Side-chain swaps in a nanobody against an ArsR family regulator

The target is an ArsR family transcriptional regulator from Methanothrix harundinacea.

Target sequence: MSDPFRLAILQLLREGELCVCEIMTAFDKPQSSTSHHLSILKRASLVKERKDGKWSRYRLSEGAVIEMMNLARLLTGD

Starting nanobody (VHH): QVQLQESGGGLVQPGGSLRLSCAASGTLIRDLPLGWYRQAPGKERELVASISTRDHTYYAESVEGRFTISRDNVKNTLYLQMNSLKPEDTAMYYCRDLRRGSWGQGTQVTVSS

A model of the two together, with the target as the first chain:
Amino acid sequence: MSDPFRLAILQLLREGELCVCEIMTAFDKPQSSTSHHLSILKRASLVKERKDGKWSRYRLSEGAVIEMMNLARLLTGD
Amino acid sequence: QVQLQESGGGLVQPGGSLRLSCAASGTLIRDLPLGWYRQAPGKERELVASISTRDHTYYAESVEGRFTISRDNVKNTLYLQMNSLKPEDTAMYYCRDLRRGSWGQGTQVTVSS
Repeated sequence: MSDPFRLAILQLLREGELCVCEIMTAFDKPQSSTSHHLSILKRASLVKERKDGKWSRYRLSEGAVIEMMNLARLLTGD
Repeated sequence: QVQLQESGGGLVQPGGSLRLSCAASGTLIRDLPLGWYRQAPGKERELVASISTRDHTYYAESVEGRFTISRDNVKNTLYLQMNSLKPEDTAMYYCRDLRRGSWGQGTQVTVSS
């Protein structure tokens, strides 16, 4: 998880489930590049894919949410 | 820092048109990837349209051909032109900074006879 773009995607997904189009728009990236990075995150079990019509949707996996919450606690002294 | 304020909602008859505005302060709108979302009672907030910093646009299937997202960099304002409105378009509409996740306060659109 050292790629800055993949980390940025994970941070964006903290707000909830997003479609590929939202992620593409947020970073002004082509669909192919965005989908490539999302597939890497999915294979690493950091995101879950849900098919929804034309666009797939992605959300953080439970493990990724726990990991990001634990990091936030350390940084804020919780 | 970035503050977003929606306006232009209201009551309109089926088949009518409305133009929503989202004024930004604290940054230039040309630097923001932006989206319009809507939330009907009892439903999740859903993306309606988005526009990238290079003006690439995307639309939800339910609104394609009827709604147009645009920006005016001089007025620092994002717009949603809504034509051929249907009762199922009734919702609270929000603009969103897609990079930082900031939301506006929302403007109500009601399509009813």

All structures and effects on binding described here come from calculation, not from experiment.

The first variant makes the swap R96P in the nanobody's CDR3 (residues are numbered sequentially along each chain), and it is a predicted loss. Neither it nor the starting design can be placed reliably on the target, so contacts cannot explain the difference. The starting design remains the template, the best design so far and the one that receives the next swap.

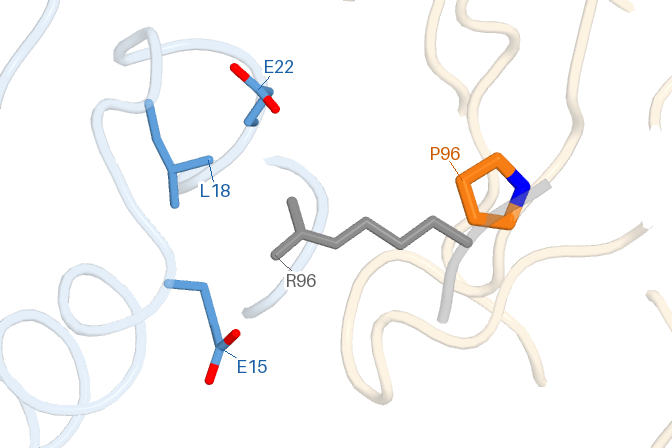
The R96P swap, with the old side chain in gray, the new one in orange, and target residues E15, L18 and E22 in blue. Throughout, dashed lines are the polar contacts of just the one model drawn; a bond that most other predictions lack is treated as absent in the text.

P33A, in CDR1, is predicted to be beneficial. The nanobody now takes up a defined position, with A33 resting against A26 in a target helix. Alanine's methyl group may fit there better than the proline ring, or the loop may profit from a less constrained backbone. This variant becomes the template.

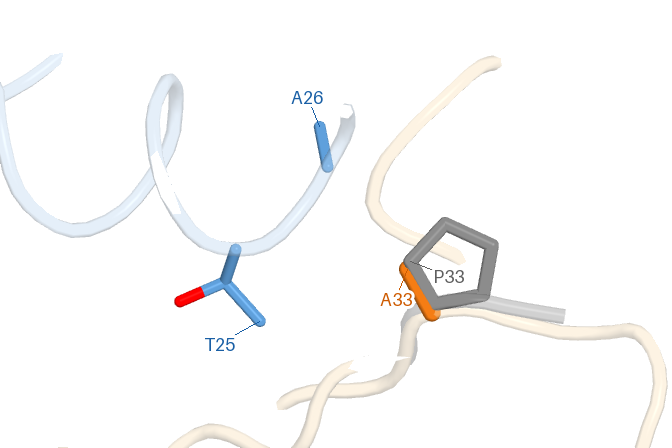
The P33A swap with target residues T25 and A26.

In CDR2, I51T is predicted to be neutral. Isoleucine only grazes the target's T25, and the smaller, more polar threonine does the same, which suggests that the interface asks little of this side chain. The template keeps I51.

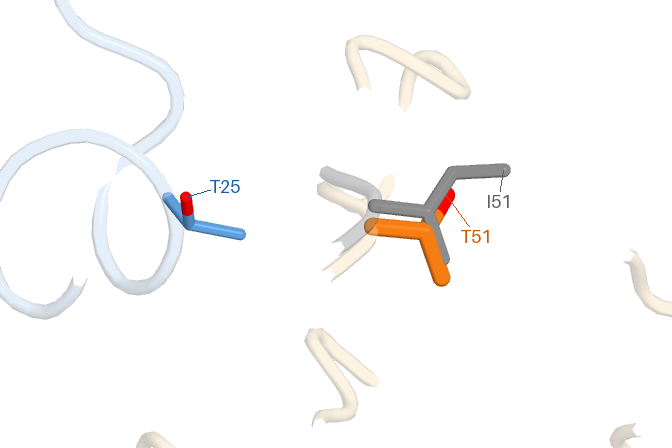
The I51T swap with target residue T25.

L98E, in CDR3, brings a large predicted loss. The leucine lies against the target's T25 and A26, whereas the glutamate variant has no dependable placement. A carboxylate is costly to strip of water, and these small, uncharged residues probably offer too little in return. L98 stays.

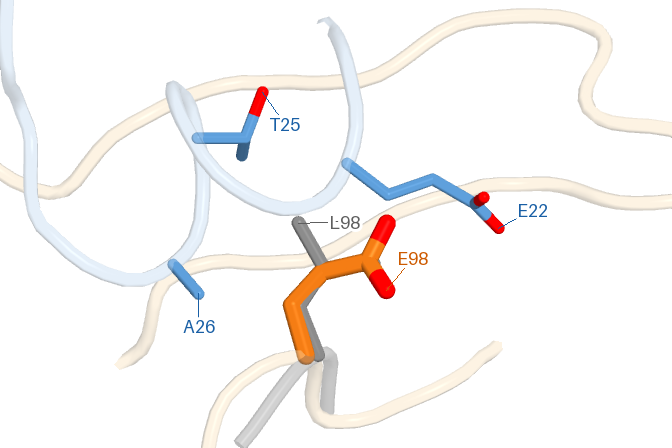
The L98E swap with target residues E22, T25 and A26.

The calculation is indifferent to T53Y in CDR2. Threonine just reaches D28, in a target loop, and tyrosine makes fuller contact with it. An aromatic ring laid against a charged aspartate may simply be worth little, despite the added contact. The swap is not kept.

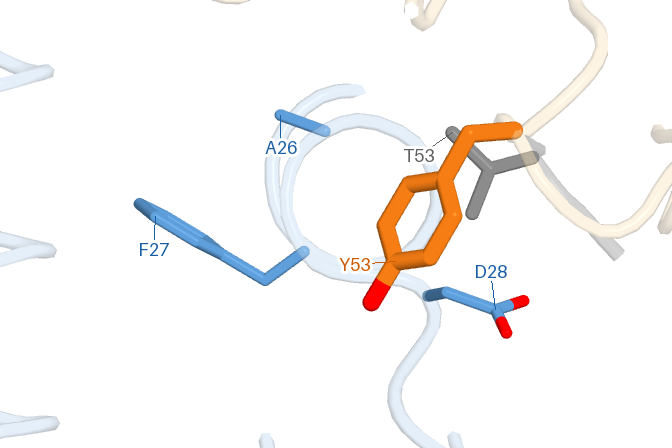
The T53Y swap with target residues A26, F27 and D28.

Back in CDR3, R96K gives a predicted gain. Arginine forms a salt bridge with the target's E15, and so does lysine, so the contacts alone do not account for the improvement. Lysine's compact charged tip may be easier to accommodate than arginine's broad one. The template now carries P33A and R96K.

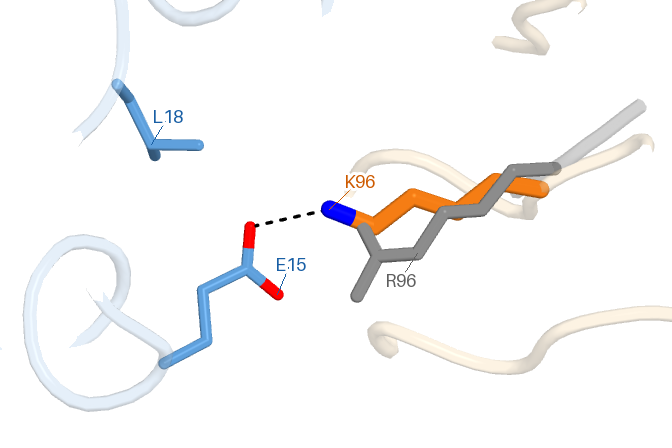
The R96K swap with target residues E15 and L18.

R54Y, in CDR2, is disfavored by the calculation. Both side chains lie against the target's D28, but only arginine makes a salt bridge with it. The neighboring binder residues also adjust: T53 gains hydrogen bonds to D28, while S52 loses its packing there and H56 its hydrogen bond. The new bonds apparently do not make up for these losses, and R54 is retained.

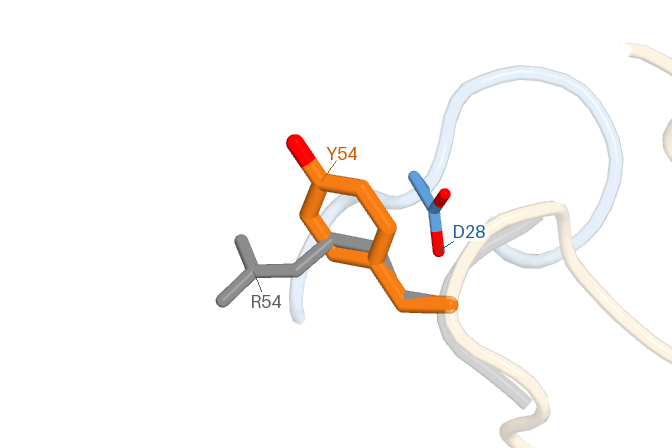
The R54Y swap with target residue D28.

S50F, also in CDR2, is predicted to be strongly deleterious. Serine sits against the target's T25 and hydrogen-bonds to it; with phenylalanine, no convincing complex emerges. The hydroxyl is gone, and the rigid ring may be too bulky for the space beside the helix. The template is unchanged.

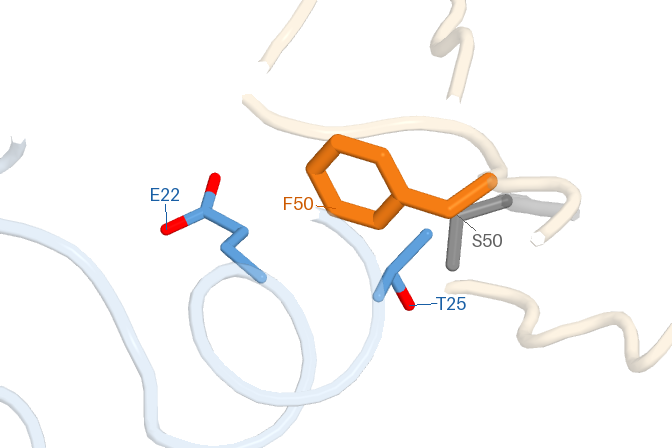
The S50F swap with target residues E22 and T25.

The next variant pairs S52Y in CDR2 with K96R in CDR3, for a large predicted loss. In the template, S52 nestles against the target's T25 and D28 and hydrogen-bonds to D28, while K96 pairs with E15. The variant cannot be positioned with confidence and is dropped. Since an earlier template reached E15 with R96, crowding by the tyrosine is the likelier cause, though it is not tested alone.

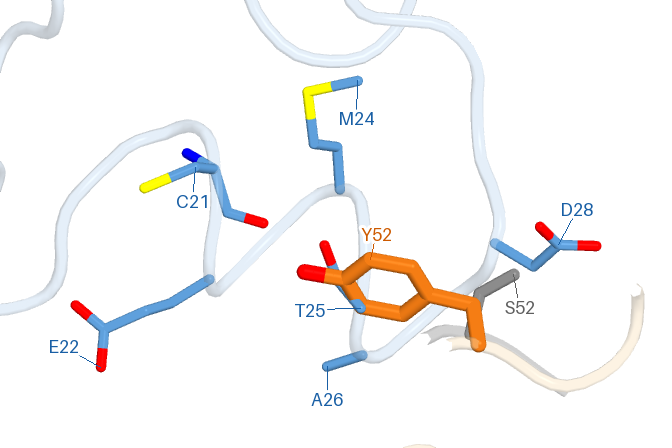
The S52Y swap, laid onto the earlier design's pose, with target residues including T25 and D28.

Combining Y58L in CDR2 with L98K in CDR3 is heavily disfavored by the calculation. Before the swaps, Y58 leans on the target's C21 and W55, and L98 covers T25 and A26; afterward, there is no reliable pose to inspect. A charge at position 98 may again be the trouble, as with L98E, but removing the aromatic ring could contribute. Neither swap is kept.

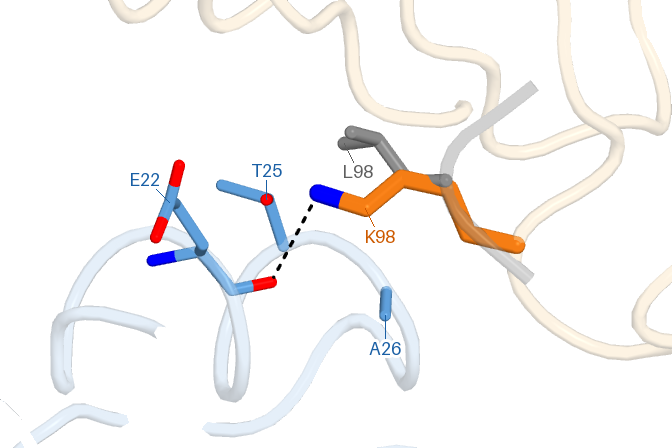
The L98K swap with target residues E22, T25 and A26.

K96P with R99K, both in CDR3, produces a large predicted loss. The template's K96 makes the E15 salt bridge, and its R99 lies along the target's A26 and F27, hydrogen-bonding to the backbone of A26. The variant's placement is uncertain. Proline cannot form a salt bridge and restricts the backbone, while lysine lacks arginine's flat, hydrogen-bonding head, so either could be responsible. The template stands.

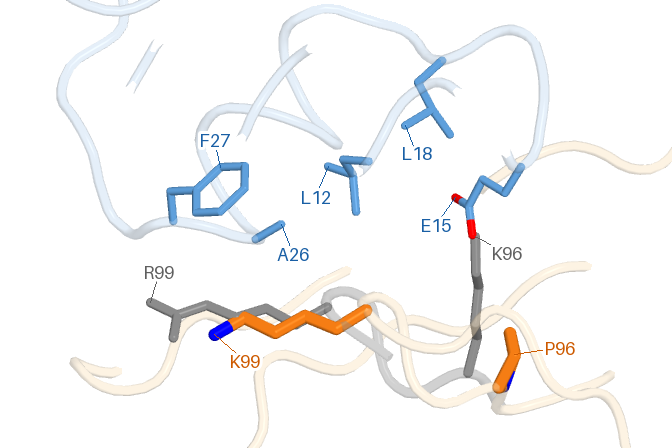
The R99K and K96P swaps, laid onto the earlier design's pose, with target residues including E15, A26 and F27.

Y58E, in CDR2, is predicted to be about neutral. Tyrosine's packing against the target's C21 and W55 gives way to a glancing contact between glutamate and M24 and T25. That so different a residue is tolerated suggests the ring contributes little in this template. With nothing gained, Y58 stays.

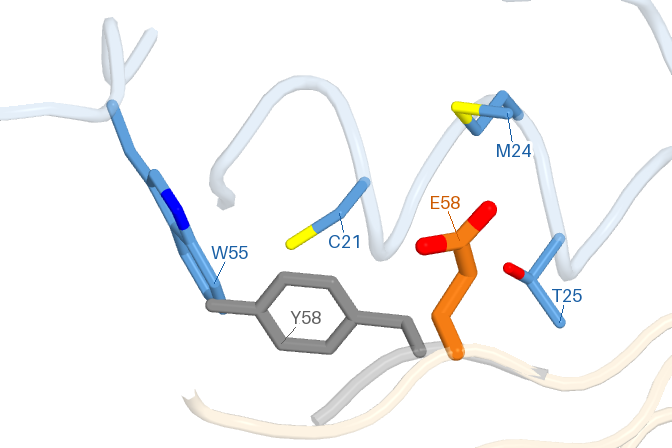
The Y58E swap with target residues C21, M24, T25 and W55.

Together, L32I in CDR1 and K96R in CDR3 are predicted to be deleterious. Position 32 makes no lasting contact with the target as either residue, while R96 forms its salt bridge with the target's E22 instead of E15. The result agrees with the earlier preference for lysine, although isoleucine might also alter the shape of CDR1. The pair is set aside.

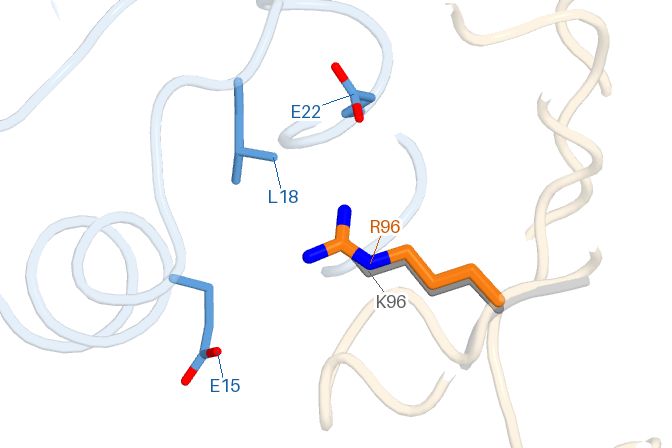
The K96R swap with target residues E15, L18 and E22.

R99A, in CDR3, comes out as a predicted loss. Arginine's packing along the target's A26 and F27 and its hydrogen bond to the A26 backbone are replaced by faint contact with L12 and A26. Alanine seems too short to cover this patch, so the template keeps R99.

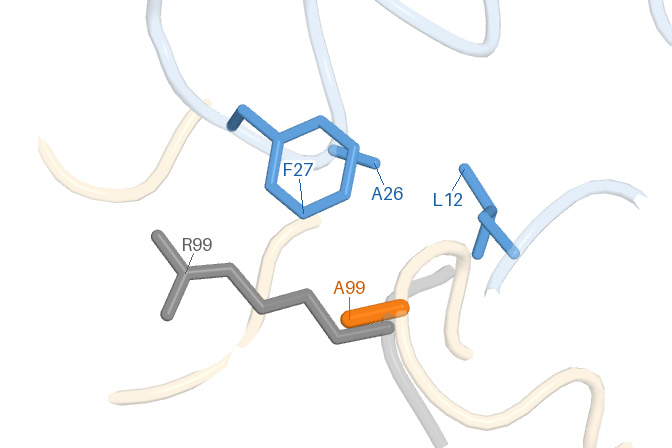
The R99A swap with target residues L12, A26 and F27.

S50L with H56R, both in CDR2, produces a large predicted gain. Leucine gives up serine's hydrogen bond to the target's T25 but spreads across C21, E22 and T25. Arginine replaces histidine's hydrogen bond to D28 with a salt bridge. Nearby, the binder's Y58 trades contact with C21 for M24.

Broader nonpolar contact and another positive charge at D28 are both plausible reasons, and no variant separates them. The contrast with S50F suggests that position 50 can do without its hydroxyl and accept a larger residue, with flexible leucine fitting where a rigid ring may not. Both swaps enter the template.

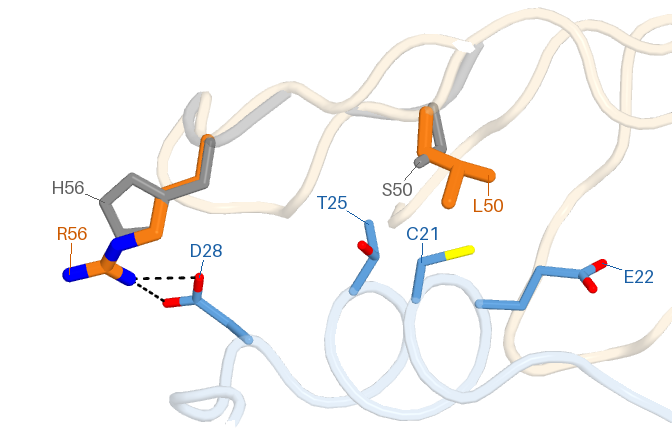
The S50L and H56R swaps with target residues C21, E22, T25 and D28.

On this template, the calculation strongly disfavors R99D in CDR3. Arginine rests on the target's A26 and F27, but aspartate only brushes L12, E15 and A26. The binder's K96 picks up a salt bridge with E22, which does not rescue the variant. Aspartate is short and brings a negative charge near E15, so repulsion probably compounds the lost packing. R99 stays.

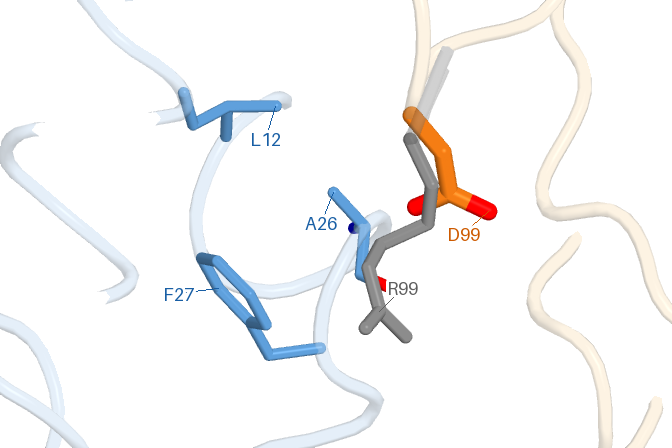
The R99D swap with target residues L12, A26 and F27.

L98F with R99K, side by side in CDR3, is predicted to be highly deleterious. Phenylalanine contacts the target's E22 and A26 where leucine covered T25 and A26, and the binder's A33 now reaches T25. Lysine loses arginine's hold on A26 and F27 and finds no stable partner. Positive charge alone may not be enough at position 99, though the neighboring ring could also be displacing it. Neither swap is carried forward.

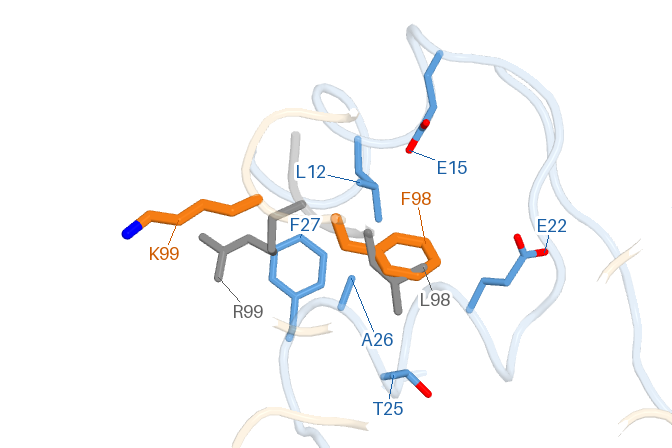
The L98F and R99K swaps with target residues including E22, T25, A26 and F27.

The best design overall carries P33A, S50L, H56R and R96K. It represents a large predicted gain over the start, and its interface is modelled with confidence.

Final nanobody: QVQLQESGGGLVQPGGSLRLSCAASGTLIRDLALGWYRQAPGKERELVALISTRDRTYYAESVEGRFTISRDNVKNTLYLQMNSLKPEDTAMYYCKDLRRGSWGQGTQVTVSS

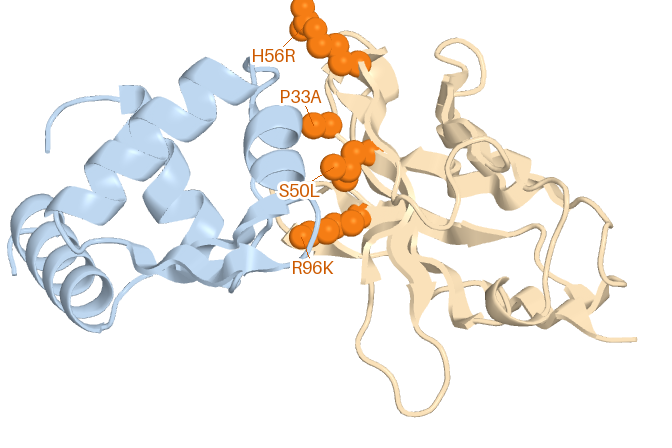
The whole final complex, with the target in pale blue, the nanobody in pale orange, and the side chains that differ from the start as orange spheres.

Against this target, the predictions favor a binder that covers the helical surface around T25 and A26 with nonpolar side chains of modest size and meets the flanking acidic residues with positive charge. The binder's A33, L50 and L98 supply that cover, and R99 extends it to the target's F27. On one side, binder residues R54 and R56 form salt bridges with D28, supported by a hydrogen bond from the small S52. On the other, K96 pairs with the target's E15, and lysine is preferred there to arginine. The framework residue Y37 hydrogen-bonds to the target's E22, although no variant tests its importance.

The calculation tolerates the single swaps tried at binder positions 51, 53 and 58. It disfavors proline at 33 or 96, phenylalanine at 50, tyrosine in place of R54, a negative charge at 98, and a short or acidic residue at 99. Tyrosine at 52, lysine or phenylalanine at 98, and lysine at 99 also look unfavorable, with less certainty because each appears only alongside another swap.